Q: A glycine, with no side chain at all, sits among alanines on one face of a DUF4402 domain-containing protein from Sphingomonas. What kind of nanobody suits that surface?

Target: MKMFARLFICVSATLMPAAVMAQTSASGTGSLTVIQPLTITKNADLQFGSVVRPVSAAGAVAVAVTGARTVTGDIQALASGDTPQAARFTISGEGGHALSVTIPASFTLANGAQSLVVTTTNNLTGALSAQTLSGTAGGAGTLDVRVGGTVALATTTPAGLYTGAFTVSTAYN

Starting nanobody: QVQLVESGGGLVQAGGSLRLSCAASGFTISNVLMYWYRQAPGKEREWVAAIIPPGDIKEYADSVKGRFTISRDNAKNTVYLQMNSLKPEDTAVYYCYVLWPEEYWGQGTQVTVSA

Co-folded model of the target and the binder:
């Protein structure tokens, strides 16, 4: 009786625990709010009209934010020529959004080497840095800006046309 | 609120001097035409002096030229009227006045010059 030993090659398969591919996940969301850009449209320039220089009593010419002109001293205001008016601007943007408005406190009118100073006034209530557009978010909003001014004339102020520029600026808060 | 408050009035003998002050609030005076007016008893209010920007040009009524001097101190937001060689005819209530952009008057200060 012959016993045949068969050679068993034991391949040891190490059972590594299969990494269970338990997927863990969380969902995120993205968001973006898009608002309308600010724009400024000039509707009218500041016009003082025509006046006769004072003869013996220095005076001022004032244009209110309503466009009404007043004079002092012996200045004679003329009804002819340019109609007195306040400057007018429309700011447009995102409804109900907060904004800052910048209006120079003064600016210069020039006639060659001669100059006059305009001191400005405006129609805005509260701080210029704390304004609000009309309407509500998701819609259009506006802000009406009116700029008046006052300019002084001496009895010696040279006659002629005095012109100058000023800038109204705005930014979202 | 714009306010003008005059001070420095009083009783003085002829040939004497007074300095009036006008303290402004609610605006900055530096680029604004500022006036002194006066009103004698039974008379209309009359212009006395003006200080005119730019360059602070000074103009005076003929009756006060050479005797009165207008000035301002922008740091104090105050206008002055130095009145020298005072005469009995200078007796009046003196007012500070501005157009910016509306008219504003102070309450006035009494100046009385005795003979």
């Amino acid at each position: 009786m012959k016993m045949f030993a068969r050679l068993f090659i034991c391949v040891s398969a190490t059972l590594m625990p299969a990494a269970v591919m338990a997927q863990t996940s969380a969902s995120g969301t993205g968001s973006l709010t898009v608002i309308q850009p600010l724009t400024i449209t000039k509707n009218a320039d500041l016009q003082f009209g025509s006046v006769v220089r004072p003869v013996s009593a220095a005076g001022a010419v004032a244009v209110a934010v309503t466009g009404a002109r007043t004079v002092t001293g012996d200045i004679q205001a003329l009804a002819s020529g340019d109609t007195p008016q306040a400057a007018r601007f429309t700011i447009s943007g995102e409804g109900g959004h907060a904004l800052s408005v910048t209006i120079p406190a003064s600016f210069t009118l020039a006639n060659g080497a001669q100059s006059l100073v305009v001191t400005t006034t405006n129609n805005l209530t509260g701080a210029l840095s704390a304004q609000t557009l009309s309407g509500t978010a998701g819609g259009a909003g506006t802000l009406d800006v009116r700029v008046g001014g006052t300019v002084a004339l001496a009895t010696t102020t040279p006659a002629g046309l005095y012109t100058g520029a000023f800038t109204v600026s705005t930014a979202y808060n | 609120q714009v306010q003008l408050v005059e001070s420095g009035g009083g009783l003085v003998q002829a040939g004497g001097s007074l300095r009036l002050s006008c303290a402004a609030s609610g605006f900055t005076i530096s680029n604004v035409l500022m006036y002194w007016y006066r009103q004698a008893p039974g008379k209309e209010r009359e212009w006395v002096a003006a200080i005119i920007p730019p360059g602070d040009i000074k103009e005076y009524a003929d009756s006060v030229k050479g005797r009165f001097t207008i000035s301002r101190d922008n740091a104090k937001n105050t206008v002055y009227l130095q009145m020298n060689s005072l005469k009995p005819e200078d007796t009046a209530v003196y007012y500070c006045y501005v157009l910016w952009p509306e008219e504003y008057w102070g309450q006035g200060t009494q100046v009385t010059v005795s003979a």

A: The surface is mostly small side chains, many of them threonines, and the nanobody meets it with all three CDR loops and framework W47. Numbering is sequential along each chain, not an antibody scheme. Every structure and binding outcome here is computed, not measured. Each mutant is built on the best design so far, the reference, and compared with it.

Q: Does P53N, in the binder's CDR2, weaken predicted binding?

A: Yes, severely. P53 rests against target A152, whereas the mutant has no reliable placement on the target. Asparagine is polar and frees the backbone that proline constrains, so the loop may lose its shape.

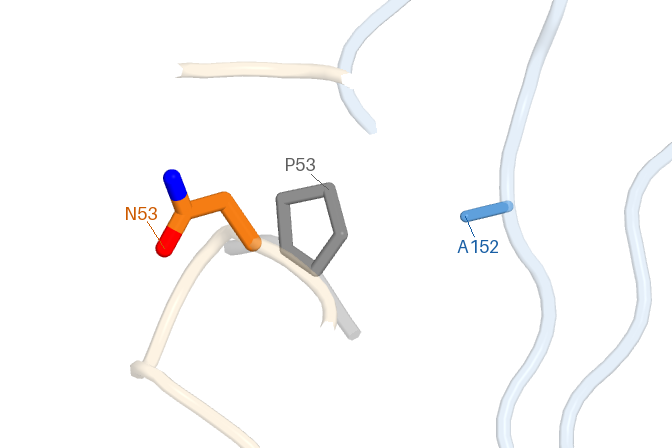
P53N beside target A152, with the old side chain gray, the new one orange and target residues blue. Only one of the repeated predictions is pictured each time, with dashes for its possible hydrogen bonds; the text goes by what most predictions agree on, which may be fewer bonds.

Q: Is P53Y predicted to be the better binder?

A: No, it is predicted worse. The tyrosine lies against target V117 instead of A152, and binder I57 loses target A154. New contacts appear elsewhere, but a large ring apparently cannot replace the compact proline.

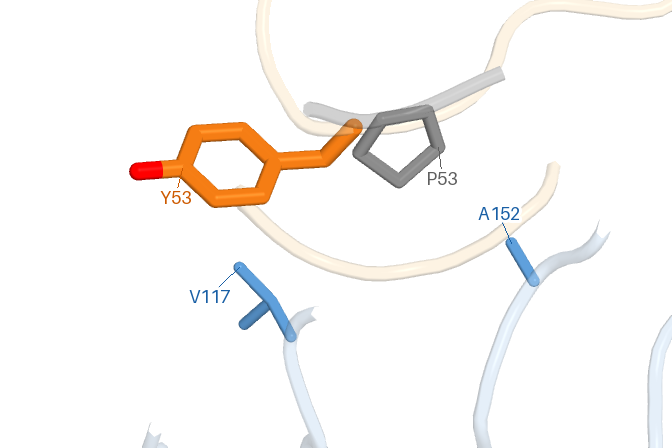
P53Y with target V117 and A152.

Q: Rate L99I, in CDR3: helps, hurts, or neutral?

A: Neutral, as modelled. L99 touches target A60, A62, T70, V71 and T72, while isoleucine keeps only T72. Binder Y35 loses its hydrogen bond to T72, but binder P54 gains target S115 and L116. The changes may offset each other, and the starting design remains the reference.

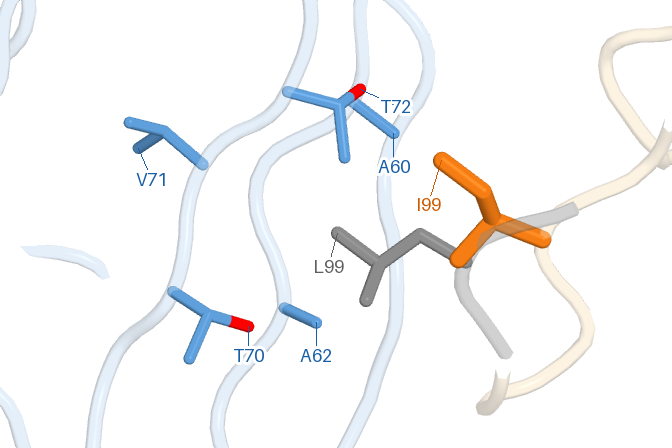
L99I with target A60, A62, T70, V71 and T72.

Q: Weaker or stronger: the binder with E59F?

A: Far weaker in prediction, with no dependable pose. E59, in CDR2, lies along target A154 and T155 and hydrogen bonds to both the backbone and side chain of T155. Phenylalanine cannot make those bonds, so it probably removes an anchor.

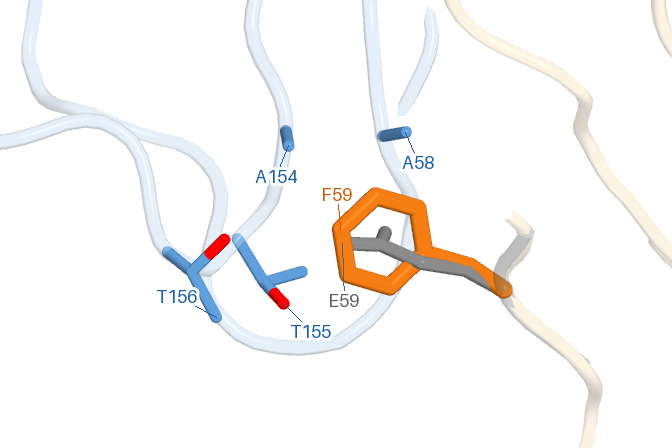
E59F overlaid on the reference pose, with target A58, A154, T155 and T156.

Q: Does Y35N+I52S weaken predicted binding?

A: Yes, drastically, and no convincing complex forms. In the reference, Y35 of CDR1 hydrogen bonds to target T72 and the backbone of A58 and G73, while I52 of CDR2 covers target A58, A152 and A154. Smaller polar residues plausibly strip away that packing, but neither substitution can be blamed alone.

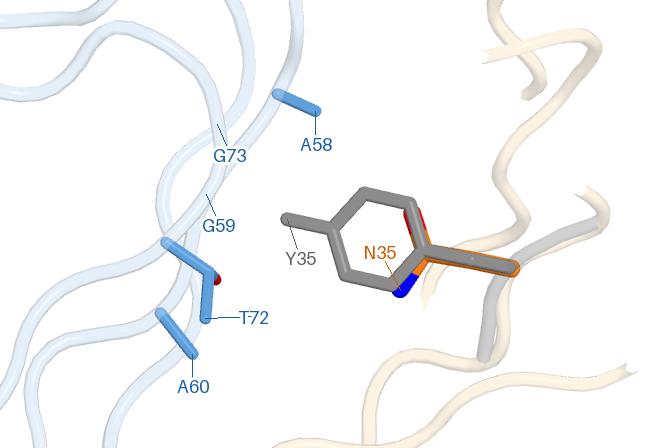
Y35N overlaid on the reference pose, with target A58, G59, A60, T72 and G73.

Q: Is L99V expected to bind better?

A: Yes, and it becomes the reference. Valine keeps only target T72 of leucine's partners. Binder N31 gains a hydrogen bond to target S106, and binder P53 and P54 reach target V117 and S115. A shorter side chain may let the nanobody settle differently, although isoleucine gives similar contacts, so they do not fully explain the gain.

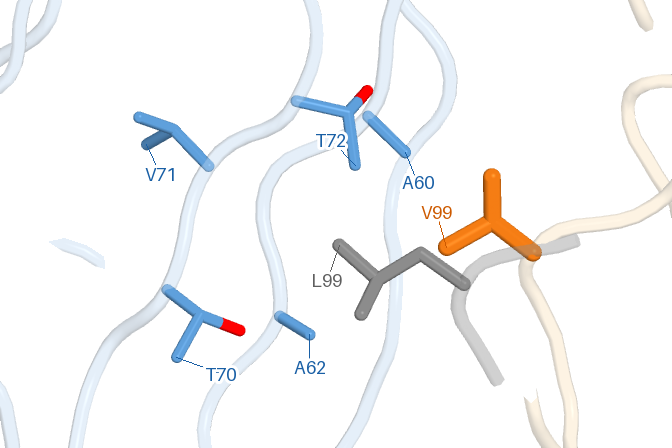
L99V with target A60, A62, T70, V71 and T72.

Q: Does L33A, in CDR1, help, hurt, or do neither?

A: It is predicted to help, and is carried forward with L99V. L33 contacts target A58, G59 and A152, whereas alanine only grazes A152. Binder Y35 moves its backbone hydrogen bond from target A58 to G59, and binder W47 reaches A58. Less bulk seems to let these neighbours close in.

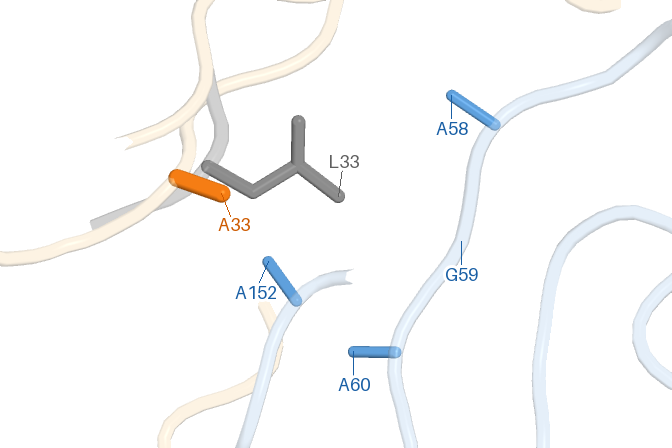
L33A with target A58, G59, A60 and A152.

Q: Is binding weaker or stronger with V99L?

A: Weaker, by prediction. In this reference V99 touches target A60, T72 and T150. Leucine keeps those and adds A62, and binder Y97 regains T72. More contact is not necessarily a better fit, and the result again suggests a preference for the shorter side chain.

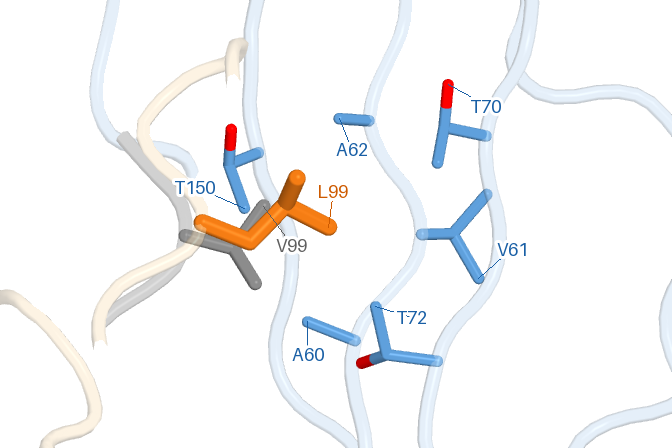
V99L with target A60, V61, A62, T70, T72 and T150.

Q: Does Y35F+A50Y weaken predicted binding?

A: Yes, sharply, leaving no trustworthy pose. In the reference, Y35 lies against target A58 and G59 and hydrogen bonds to the G59 backbone, while binder A50 just brushes A58. The mutant removes a hydroxyl and adds a large ring nearby. Crowding is plausible, but this pair alone cannot separate the effects.

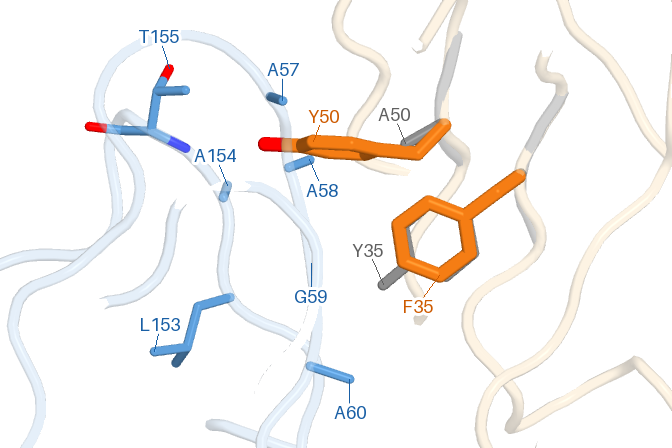
Y35F+A50Y overlaid on the reference pose, with target A57, A58, G59, A60, L153, A154 and T155.

Q: Is Y35R+E59P predicted to be the better binder?

A: No, far worse, and its placement is uncertain. Arginine brings a charge to the uncharged patch at target A58 and G59, and proline cannot reproduce the hydrogen bonds from binder E59 to target T155. Either could be responsible.

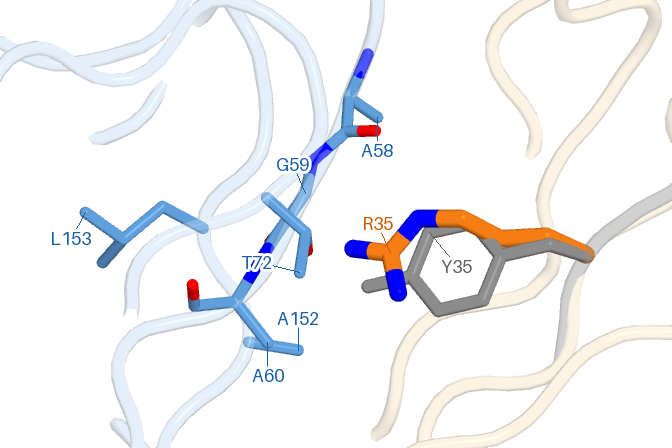
Y35R overlaid on the reference pose, with target A58, G59, A60, T72, A152 and L153.

Q: How does P101N rate: helpful, harmful, or neutral?

A: Neutral in the predictions, so it is not kept. Both residues touch target T121 from CDR3, though binder P53 loses target V117. A small polar side chain seems acceptable beside this threonine.

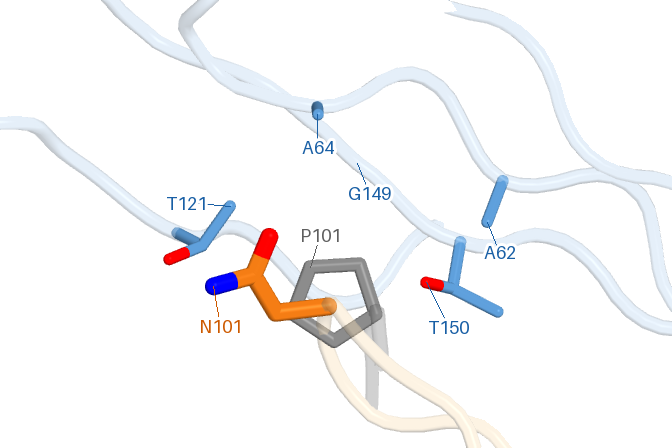
P101N with target A62, A64, T121, G149 and T150.

Q: Weaker or stronger with V32L, in CDR1?

A: Neither, as computed. Leucine meets target T119 just as valine does. Binder W100 gains a hydrogen bond to the backbone of target T120, and binder P53 loses V117. There appears to be room for the extra carbon but no net benefit, so valine stays.

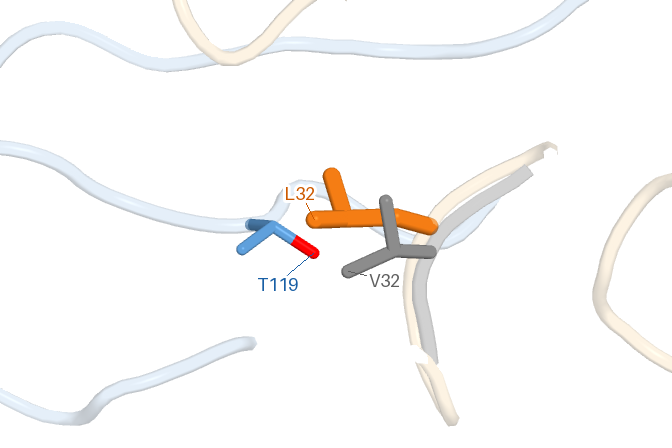
V32L with target T119.

Q: Does I52L weaken predicted binding?

A: Yes, it does. Leucine keeps isoleucine's contacts with target A152 and A154 and adds L153, so the contacts do not explain the decline. Isoleucine branches closer to the backbone, which may suit the local shape.

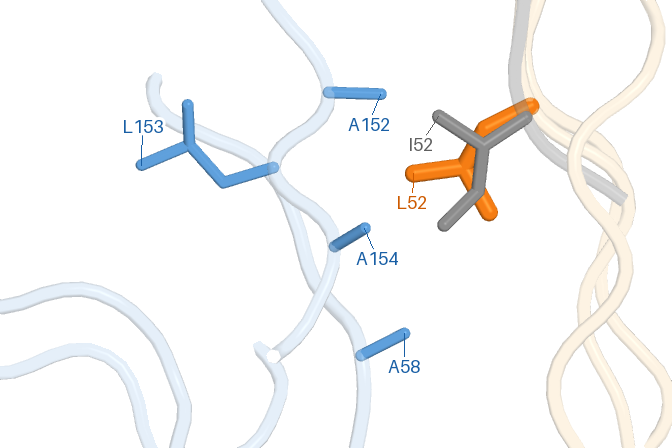
I52L with target A58, A152, L153 and A154.

Q: Is V99F expected to be the better binder?

A: No, it is expected to be worse. The ring keeps target T72 but trades A60 and T150 for A62 and T70. Binder W100 gains hydrogen bonds to target T119 and T120, yet the design falls behind, consistent with position 99 preferring less bulk.

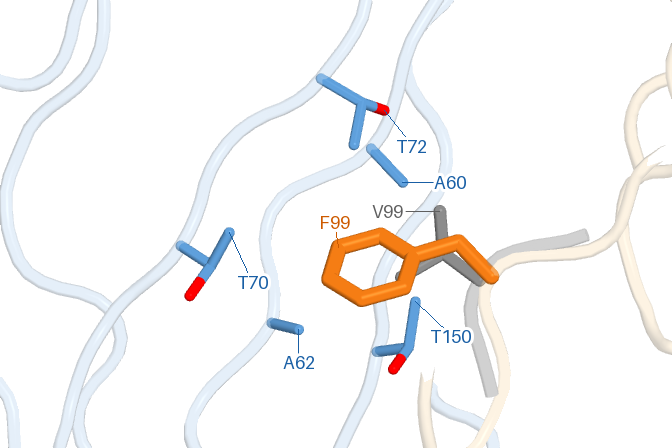
V99F with target A60, A62, T70, T72 and T150.

Q: Rate Y35F+W100L: helps, hurts, or neutral?

A: It helps in prediction and becomes the reference. F35 still covers target A58 and G59, without the hydrogen bond. L100, like the tryptophan, only skims the target around T119 and T150. Binder V99 gains a backbone hydrogen bond to T150, while binder Y97 and P101 reach target T72 and A62, suggesting that CDR3 sits closer. Neither substitution earns the credit alone, but the hydroxyl is dispensable here, which points to A50Y as the likelier problem in Y35F+A50Y.

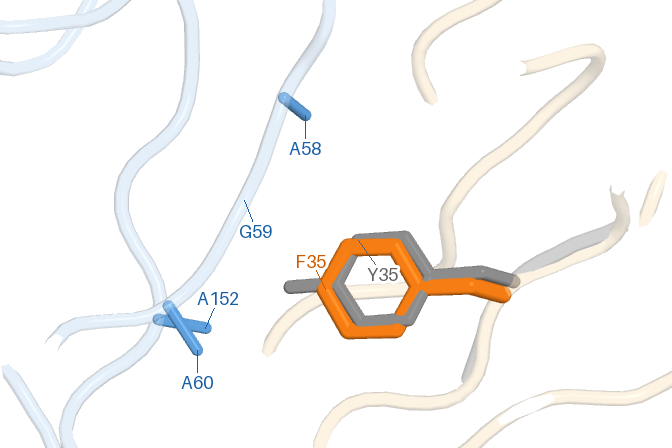
Y35F with target A58, G59, A60 and A152.

Q: Weaker or stronger: the binder with P53R?

A: Weaker, as modelled. Arginine touches target V117 as proline does, but binder P54 loses target L116 and binder V99 loses its hydrogen bond to T150. As with asparagine and tyrosine, giving up proline's rigidity may be the cost.

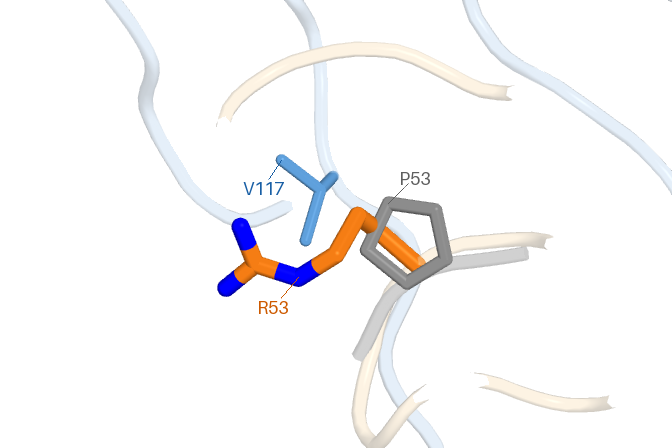
P53R with target V117.

Q: Which design comes out best?

A: The one carrying L33A+Y35F+L99V+W100L. It is predicted to bind far better than the start, with a confidently modelled interface.

Final nanobody: QVQLVESGGGLVQAGGSLRLSCAASGFTISNVAMFWYRQAPGKEREWVAAIIPPGDIKEYADSVKGRFTISRDNAKNTVYLQMNSLKPEDTAVYYCYVVLPEEYWGQGTQVTVSA

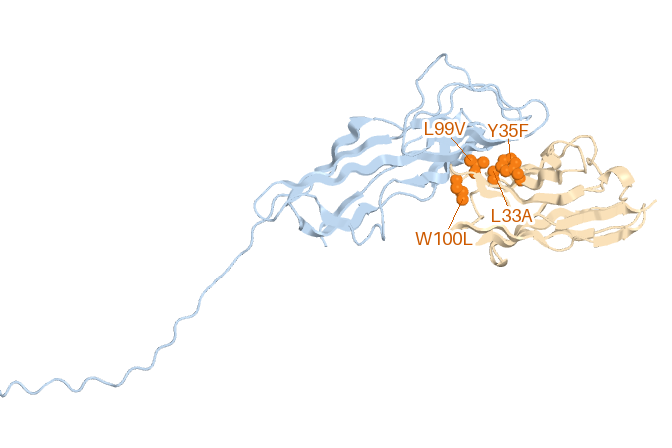
The whole final complex, with the target pale blue, the binder pale orange and side chains that differ from the start as orange spheres.

Q: What does this target want from a binder?

A: The predictions favor compact, mostly nonpolar side chains against its small residues, with a few well-placed hydrogen bonds. Binder E59 bonds to target T155, and the backbones of binder N31 and V99 bond to target T119 and T150. An aromatic ring at binder position 35, together with W47, covers the target stretch from S56 to G59. Binder I52 fits against target A152 and A154, and binder P53 and P54 lie along target S115 to V117.

They also favor alanine at binder position 33 and valine at 99, with leucine at 100 supported only alongside F35. Positions 32 and 101 tolerate the modest changes tried. They argue against replacing P53 or E59, swapping I52 for leucine, and putting leucine or phenylalanine at 99. A large ring at 50 and polar replacements for the ring at 35 also look risky, though those appear only in pairs. On this surface, added contacts often bring no predicted gain, while trimming a side chain can.